The binder covers a surface made of several strands and their adjoining loops and short helix on an SMI1/KNR4 family protein from Gilliamella. Cysteine and aromatic side chains lie in the middle of this patch, with acidic residues and an arginine around them. The binder, a 73-residue minibinder, lays its third helix across it.

Target sequence: MEKTKFDDHFVKFPYKKEINGNKTNNGGIDLVKEPHRINEITEVSNYPWLKKFLIDVNSDSGLFMTFGCDYGVDDEILCGYIEFSFRPFQTKVLKSKLSCLDEDFYNYLKSLEHPGDWQIQPVDFARGSLCWESSTLYIENQIYDKAAVYFRGSEDAHCEWLLFHLRNFLVDYYPSLYPDLL

Starting binder: MVEEIVELLKEKYDPEKVEQAVEFYREGVRKLDSPEEIDAYEYQVYSKIRKHFGIKGKDLKALLKAIVEDVLS

Here is the predicted structure of the unmutated complex.
């Protein structure tokens, strides 16, 4: 996973509210600590699959948590992103593994494919549709690594498919590799 | 021309972010092995650039088109 090339100003999580109109940005809520605030996130009302992703990743027993997210249409372009990482109290054991999550995800998708079942392999579609980046943030005055996955699709169903598999990877598959950490 | 679109975009967006987007696209386009890869490159990096630079939609597409024409000339 490529490290961000942009100015690495550490942003505190939860993120600040947007000043315009008292809107709460999607990174303004710690969904692990305050899961009941899920409906304050603008995008979840229109995209039930995004709501499910956020709920499931931030569940009580989860290995990961989310920070910021976005999804919508801009000049007929469907695009978005998800920011996430290992949870702070678990990251010491897994800290070095965040940079490999992109390739681990693609290897996971490849393990689901059957030869001859597809004209285009699902992993090739995902590699073309996703862009991964790592950076840092502050949680309670401690520095943590975060991942961002940027995604795009030709239709909502493509983005839903990408997040469906990303959810299964983060919630089901990746934790199964480390049963002694649960 | 790249200079013309950059001046227009600096009236709408943060001038520093516009300059950073120009440099990002120039570096990315120069690394492509062929012109046929430009559409796939644009597709893959769009959401990342939009998030980091705050430049949106048609403005980003117009900027990349101008940079591609400049790099290939």
């Amino acid at each position: 996973m490529e490290k961000t090339k942009f100015d690495d100003h550490f942003v505190k999580f939860p993120y600040k509210k947007e000043i315009n109109g008292n809107k709460t940005n999607n990174g303004g809520i710690d969904l692990v600590k305050e899961p009941h605030r899920i409906n304050e996130i603008t995008e979840v009302s229109n995209y039930p699959w995004l709501k499910k992703f956020l709920i499931d990743v931030n569940s009580d027993s989860g290995l990961f948590m989310t920070f910021g997210c976005d999804y919508g249409v801009d000049d007929e372009i469907l695009c978005g992103y998800i920011e996430f990482s290992f949870r702070p109290f678990q990251t010491k054991v897994l800290k070095s593994k965040l940079s490999c999550l992109d390739e681990d995800f693609y290897n996971y998708l490849k393990s689901l494919e059957h030869p001859g079942d597809w004209q285009i392999q699902p992993v090739d579609f995902a590699r073309g549709s996703l862009c991964w980046e790592s950076s840092t943030l502050y949680i309670e005055n401690q520095i943590y690594d975060k991942a961002a996955v940027y995604f795009r699709g030709s239709e909502d169903a493509h983005c839903e498919w990408l997040l469906f598999h990303l959810r299964n990877f983060l919630v089901d598959y990746y934790p199964s590799l480390y049963p002694d950490l649960l | 021309m790249v200079e013309e679109i950059v001046e227009l975009l600096k009236e709408k967006y943060d001038p520093e972010k516009v300059e950073q987007a120009v440099e990002f696209y120039r570096e990315g386009v120069r690394k492509l092995d062929s012109p046929e890869e430009i559409d796939a490159y644009e597709y893959q990096v769009y959401s990342k650039i939009r998030k980091h630079f705050g430049i949106k939609g048609k403005d980003l597409k117009a900027l990349l088109k101008a940079i591609v024409e400049d790099v290939l000339s």

All structures and outcomes here are computed, so the rankings reflect predicted interfaces and not measured affinities. Changes are always to the binder, and each variant is built on the running best and compared with it.

The first variant is K56→L, at a loop lysine that rests against target D74. It ranks far lower than the start. No reliable pose emerges, so contacts cannot explain the drop, though a hydrocarbon side chain may be a poor neighbour for an aspartate.

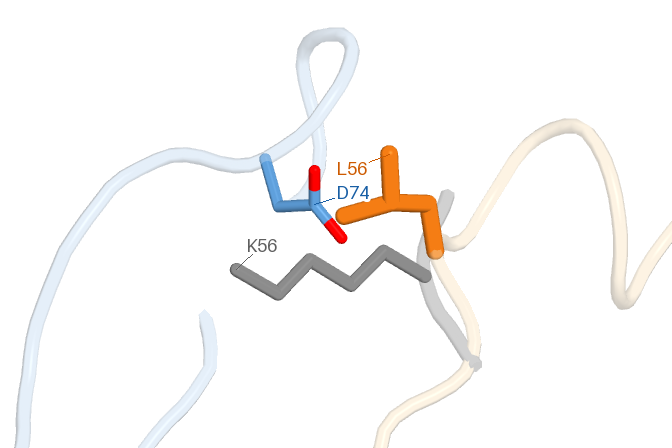
K56→L overlaid on the earlier pose near target D74, with the old side chain gray, the new one orange and target residues blue. Dashes in these pictures mark polar contacts in a single prediction; the text goes by what most predictions agree on, which may be fewer bonds.

Y43→D, Y46→W and R50→W all fall in helix 3. Both tyrosines touch target R152, Y46 also meets D74, I77 and C79, and R50 forms salt bridges with D70 and D74. Predicted binding is weaker. D43 pairs with R152 as binder E42 loses that pairing, and W46 keeps the tyrosine's contacts. W50 gives up both salt bridges, a plausible but unisolated cause.

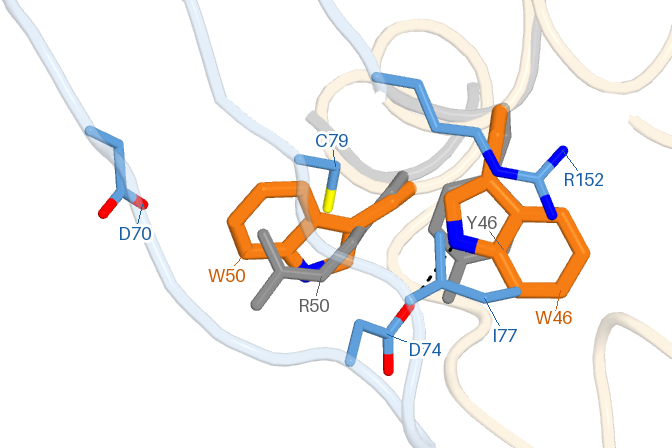
Y46→W and R50→W with target D70, D74, I77, C79 and R152.

G57→R replaces a loop glycine whose backbone hydrogen-bonds to target D74. The predicted effect is negative. The arginine keeps that bond and reaches D75 and I77, but binder Q44 and S47 lose hydrogen bonds and E42 loses its salt bridge. The added bulk may shift helix 3.

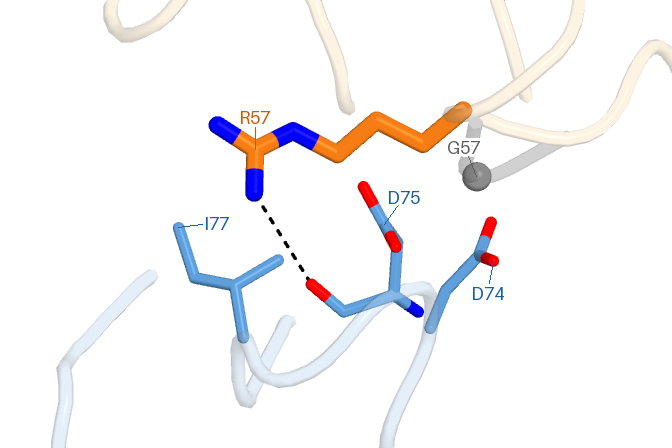
G57→R with target D74, D75 and I77.

Next come K48→E and F53→Y. In helix 3, K48 pairs with target E2 and E133 and lies against C131 and Y150, while F53 touches F6. The variant ranks lower. Y53 still meets F6, whereas E48 loses both salt bridges and sits near E133, making charge repulsion the likelier explanation.

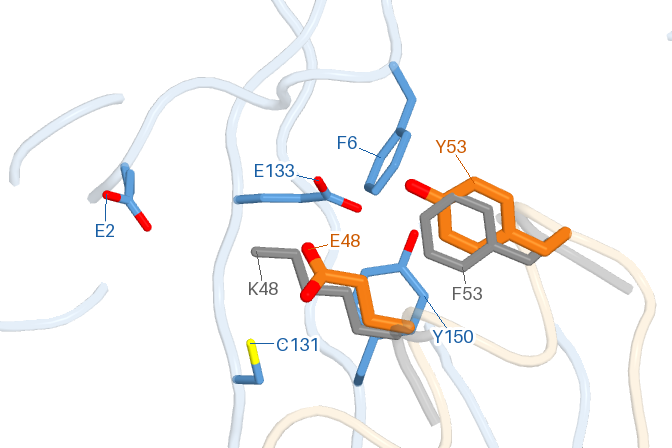
K48→E and F53→Y with target E2, F6, C131, E133 and Y150.

Q44→L is paired with R50→K. The helix 3 glutamine hydrogen-bonds to the backbone of target R127 and L130, and the arginine bridges D70 and D74. Predicted binding is stronger, and this becomes the running best. L44 settles against G128 and S129, K50 keeps the D70 salt bridge, and binder Y46 now also presses on D74. A closer fit may be responsible, but neither change can be credited alone.

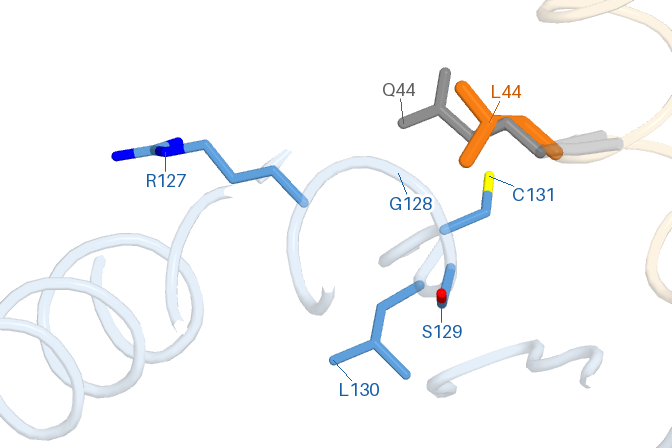
Q44→L with target residues R127 through C131.

E42→K and K48→N alter a helix 3 glutamate that grazes target R152 and the lysine paired with E133. Predicted binding is sharply reduced. K42 makes no lasting contact, and N48 retains only Y150. Losing the E133 salt bridge probably hurts, as may a positive charge near R152.

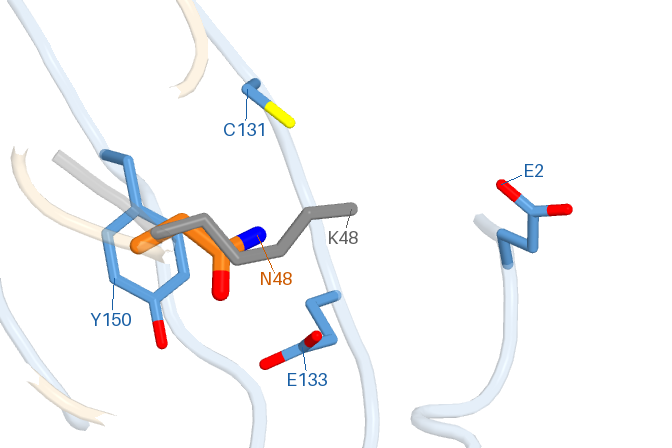
K48→N with target E2, C131, E133 and Y150.

D14→S, K50→Y and K58→Y span a loop, helix 3 and helix 4, where the old residues touch target N22, D70 and D74, and D75, respectively. Together they are predicted to diminish binding greatly. S14 loses contact, Y50 only brushes T24 and D70, and Y58 bonds to D74 through its backbone. Removing two positive charges beside an acidic patch is a likely cost.

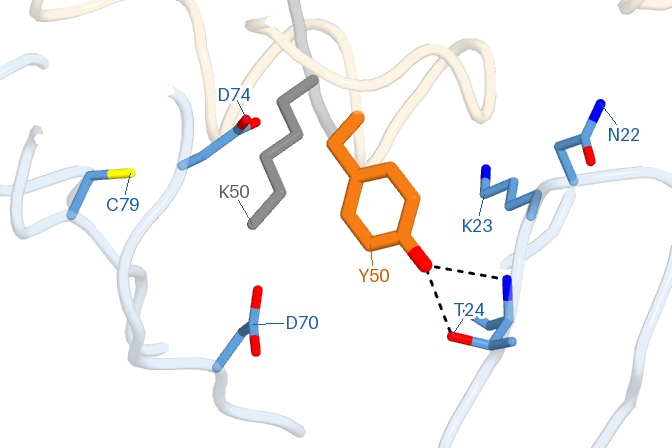
K50→Y with target N22, K23, T24, D70, D74 and C79.

L44→R replaces the leucine lying on target G128 and S129. Predicted binding is essentially unchanged, and leucine stays. The arginine skims R127, G128, L130 and C131, while binder K48 regains its salt bridge to target E2. This position appears to tolerate quite different chemistry.

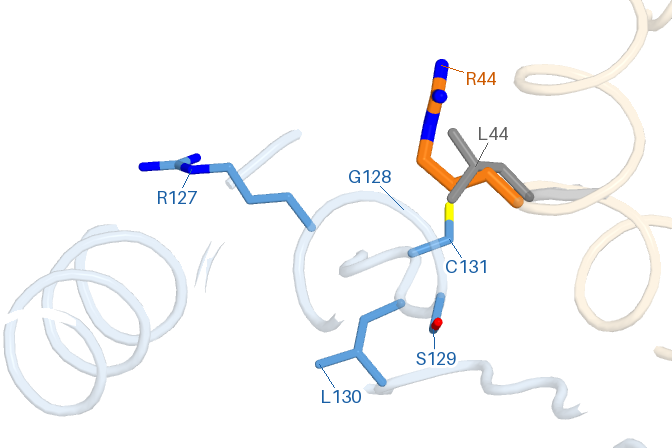
L44→R with target residues R127 through C131.

G54→W puts a large ring at a loop position with no steady target contact. It ranks much lower, and the complex cannot be modelled with confidence. Contacts offer no explanation, although glycine may allow a turn that tryptophan cannot make.

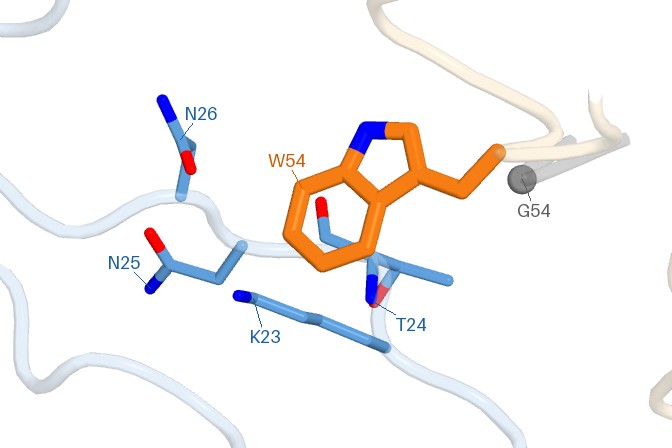
G54→W overlaid on the earlier pose near target K23, T24, N25 and N26.

S47→L changes a mid-helix serine that touches target Y150 and hydrogen-bonds to the F151 backbone. The predicted effect is strongly negative. Leucine contacts C79, G80, Y81 and Y150, but binder Y46 leaves C79 and K50 loses its D70 salt bridge. It is probably too big, wedging its neighbours away.

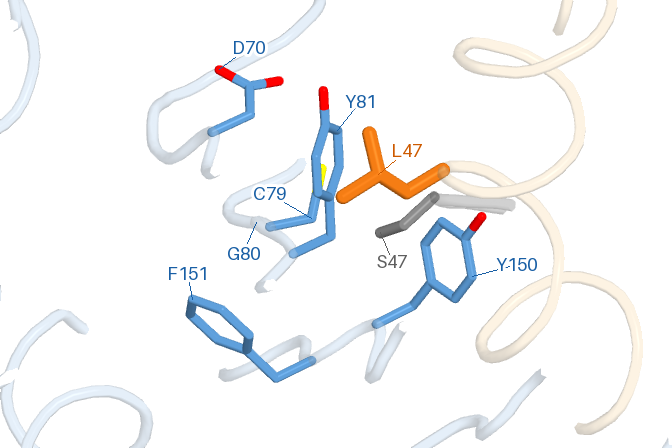
S47→L with target D70, C79, G80, Y81, Y150 and F151.

Y43→R, Y46→E and G57→A come together. Y43 lies on target R152, Y46 bonds to D74 and covers I77 and C79, and G57 bonds to D74. Predicted binding is far weaker. A57 keeps the backbone bond, but R43 brings like charge to R152, and E46 trades all the tyrosine's contacts for an R152 salt bridge. Repulsion and lost packing may both contribute.

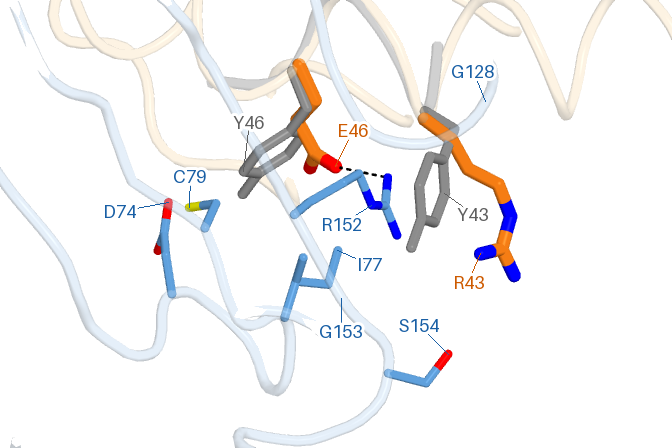
Y46→E and Y43→R with target D74, I77, C79 and R152.

Y43→K, L44→N and S47→A replace helix 3 residues that contact target R152, G128 and S129, and Y150 and F151, respectively. This variant ranks lower. K43 stays against R152, N44 hydrogen-bonds to G128 and R152, and A47 meets C79 and G80. Binder K50 lets go of D70 and D74, which may outweigh the new bonds.

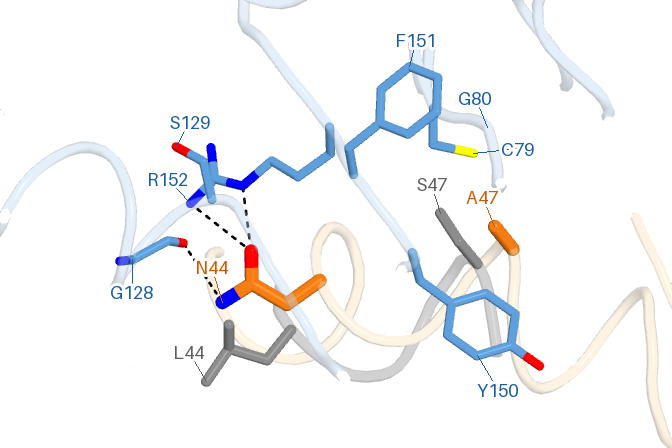
L44→N and S47→A with target C79, G80, G128, S129, Y150, F151 and R152.

S47→A on its own removes the hydroxyl from the serine beside target Y150 and F151. Predicted binding is improved, giving a new running best. Alanine nestles against C79 and Y150, suggesting that a small nonpolar group suits this tight spot better than a hydrogen bond does. The previous variant's drop therefore probably comes from position 43, 44 or both.

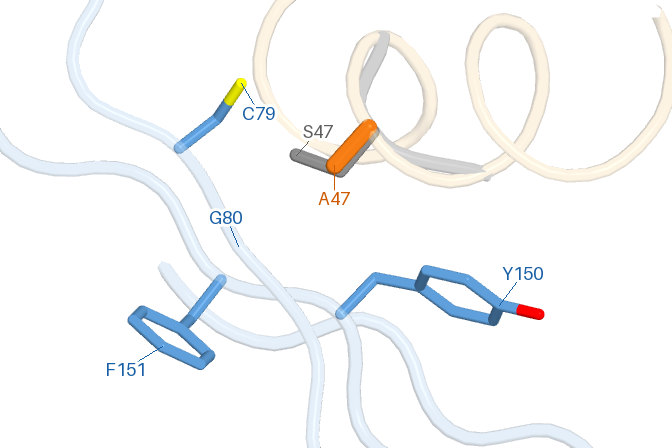
S47→A with target C79, G80, Y150 and F151.

Y43→V shortens the side chain resting on target R152. Predicted binding is reduced. Valine still touches R152, but binder L44 shifts from G128 to C131 and K58 leaves D75. A flat ring likely covers the arginine better than a short, branched group.

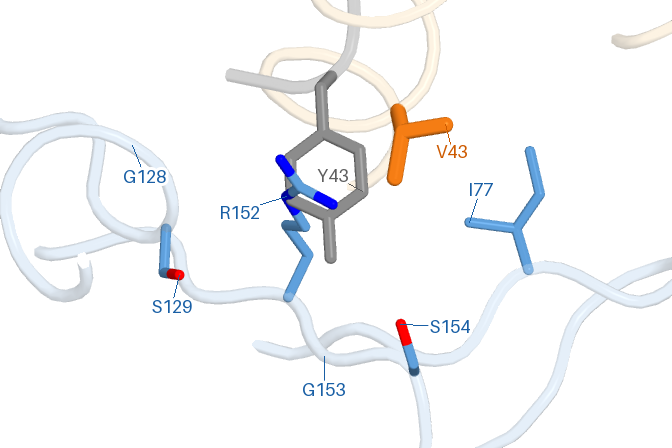
Y43→V with target I77, G128, S129, R152, G153 and S154.

E42→N, K48→H and K61→E remove three salt bridges, to target R152, E133 and D75 in that order. The variant ranks far lower. N42 scarcely reaches R152, H48 hydrogen-bonds to E133, and E61 in helix 4 switches to R152. Binder Y46 also loses D74. The new polar contacts apparently fail to replace the old ones, though the blame cannot be divided.

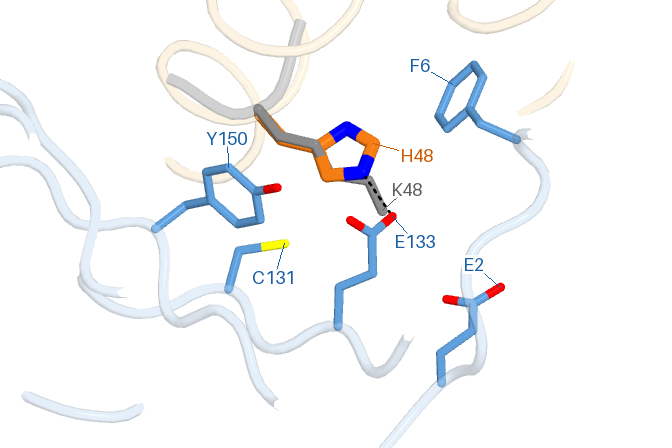
K48→H with target E2, F6, C131, E133 and Y150.

L32→Q, Y43→F and K56→H affect a loop leucine with no steady target contact, the tyrosine on target R152, and a loop lysine that now only grazes D74. The set is predicted to boost binding, and all three are carried forward. F43 spreads over S129, R152 and G153, while Q32 and H56 add no contacts. The phenyl ring's broader fit is a plausible reason, but it is not tested apart from the other changes.

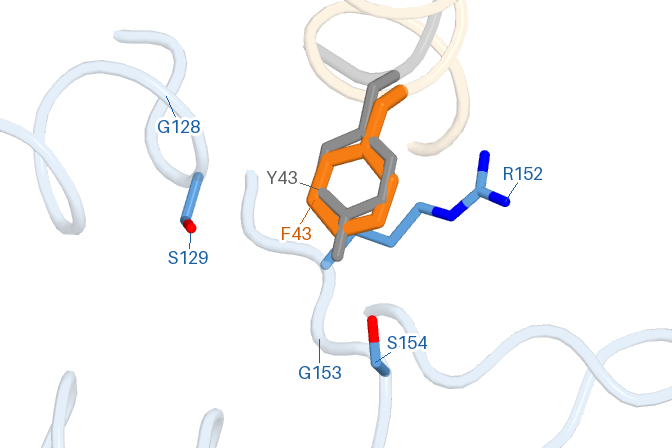
Y43→F with target G128, S129, R152, G153 and S154.

F43→A removes the ring lying across target S129, R152 and G153. Predicted binding is weaker. Alanine keeps only the R152 contact, and a restored salt bridge from binder E42 to R152 does not make up the difference. This supports a role for the ring's packing.

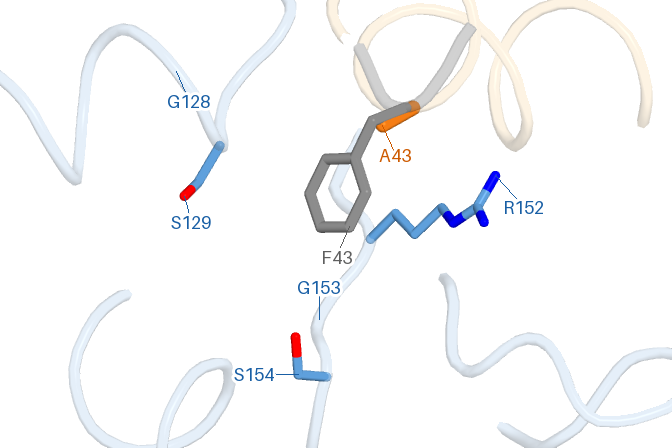
F43→A with target G128, S129, R152, G153 and S154.

The overall best design carries L32→Q, Y43→F, Q44→L, S47→A, R50→K and K56→H. It ranks far higher than the start, and its interface is predicted with confidence.

Final binder: MVEEIVELLKEKYDPEKVEQAVEFYREGVRKQDSPEEIDAYEFLVYAKIKKHFGIHGKDLKALLKAIVEDVLS

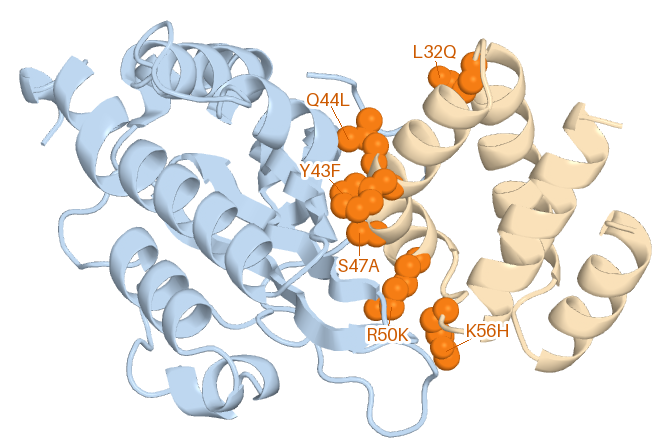
The whole final complex, with the target pale blue, the binder pale orange and side chains that differ from the start as orange spheres.

The predictions favor an interface carried by helix 3, with close packing at its centre. Binder position 43 does best with an aromatic ring over target R152, and position 47 with alanine against C79 and Y150. Y46 covers I77 and C79 while hydrogen-bonding to D74. Position 44 is more permissive, accepting leucine or arginine. Binder K51 on target Y81 and Y150, H52 on F6, E133 and Y150, and F24 and F53 on F6 complete the packing, though none is tested alone.

Around this centre, the predictions favor positive binder side chains facing target acids: K48 at E133, K50 at D70, and K58 and K61 at D75. Every variant that removes one of these charges ranks lower, although each also contains other changes. They disfavor leucine at binder positions 47 and 56, small side chains at 43, and bulky replacements for G54 and G57. Extra contacts at one position are a poor trade when neighbouring residues lose theirs.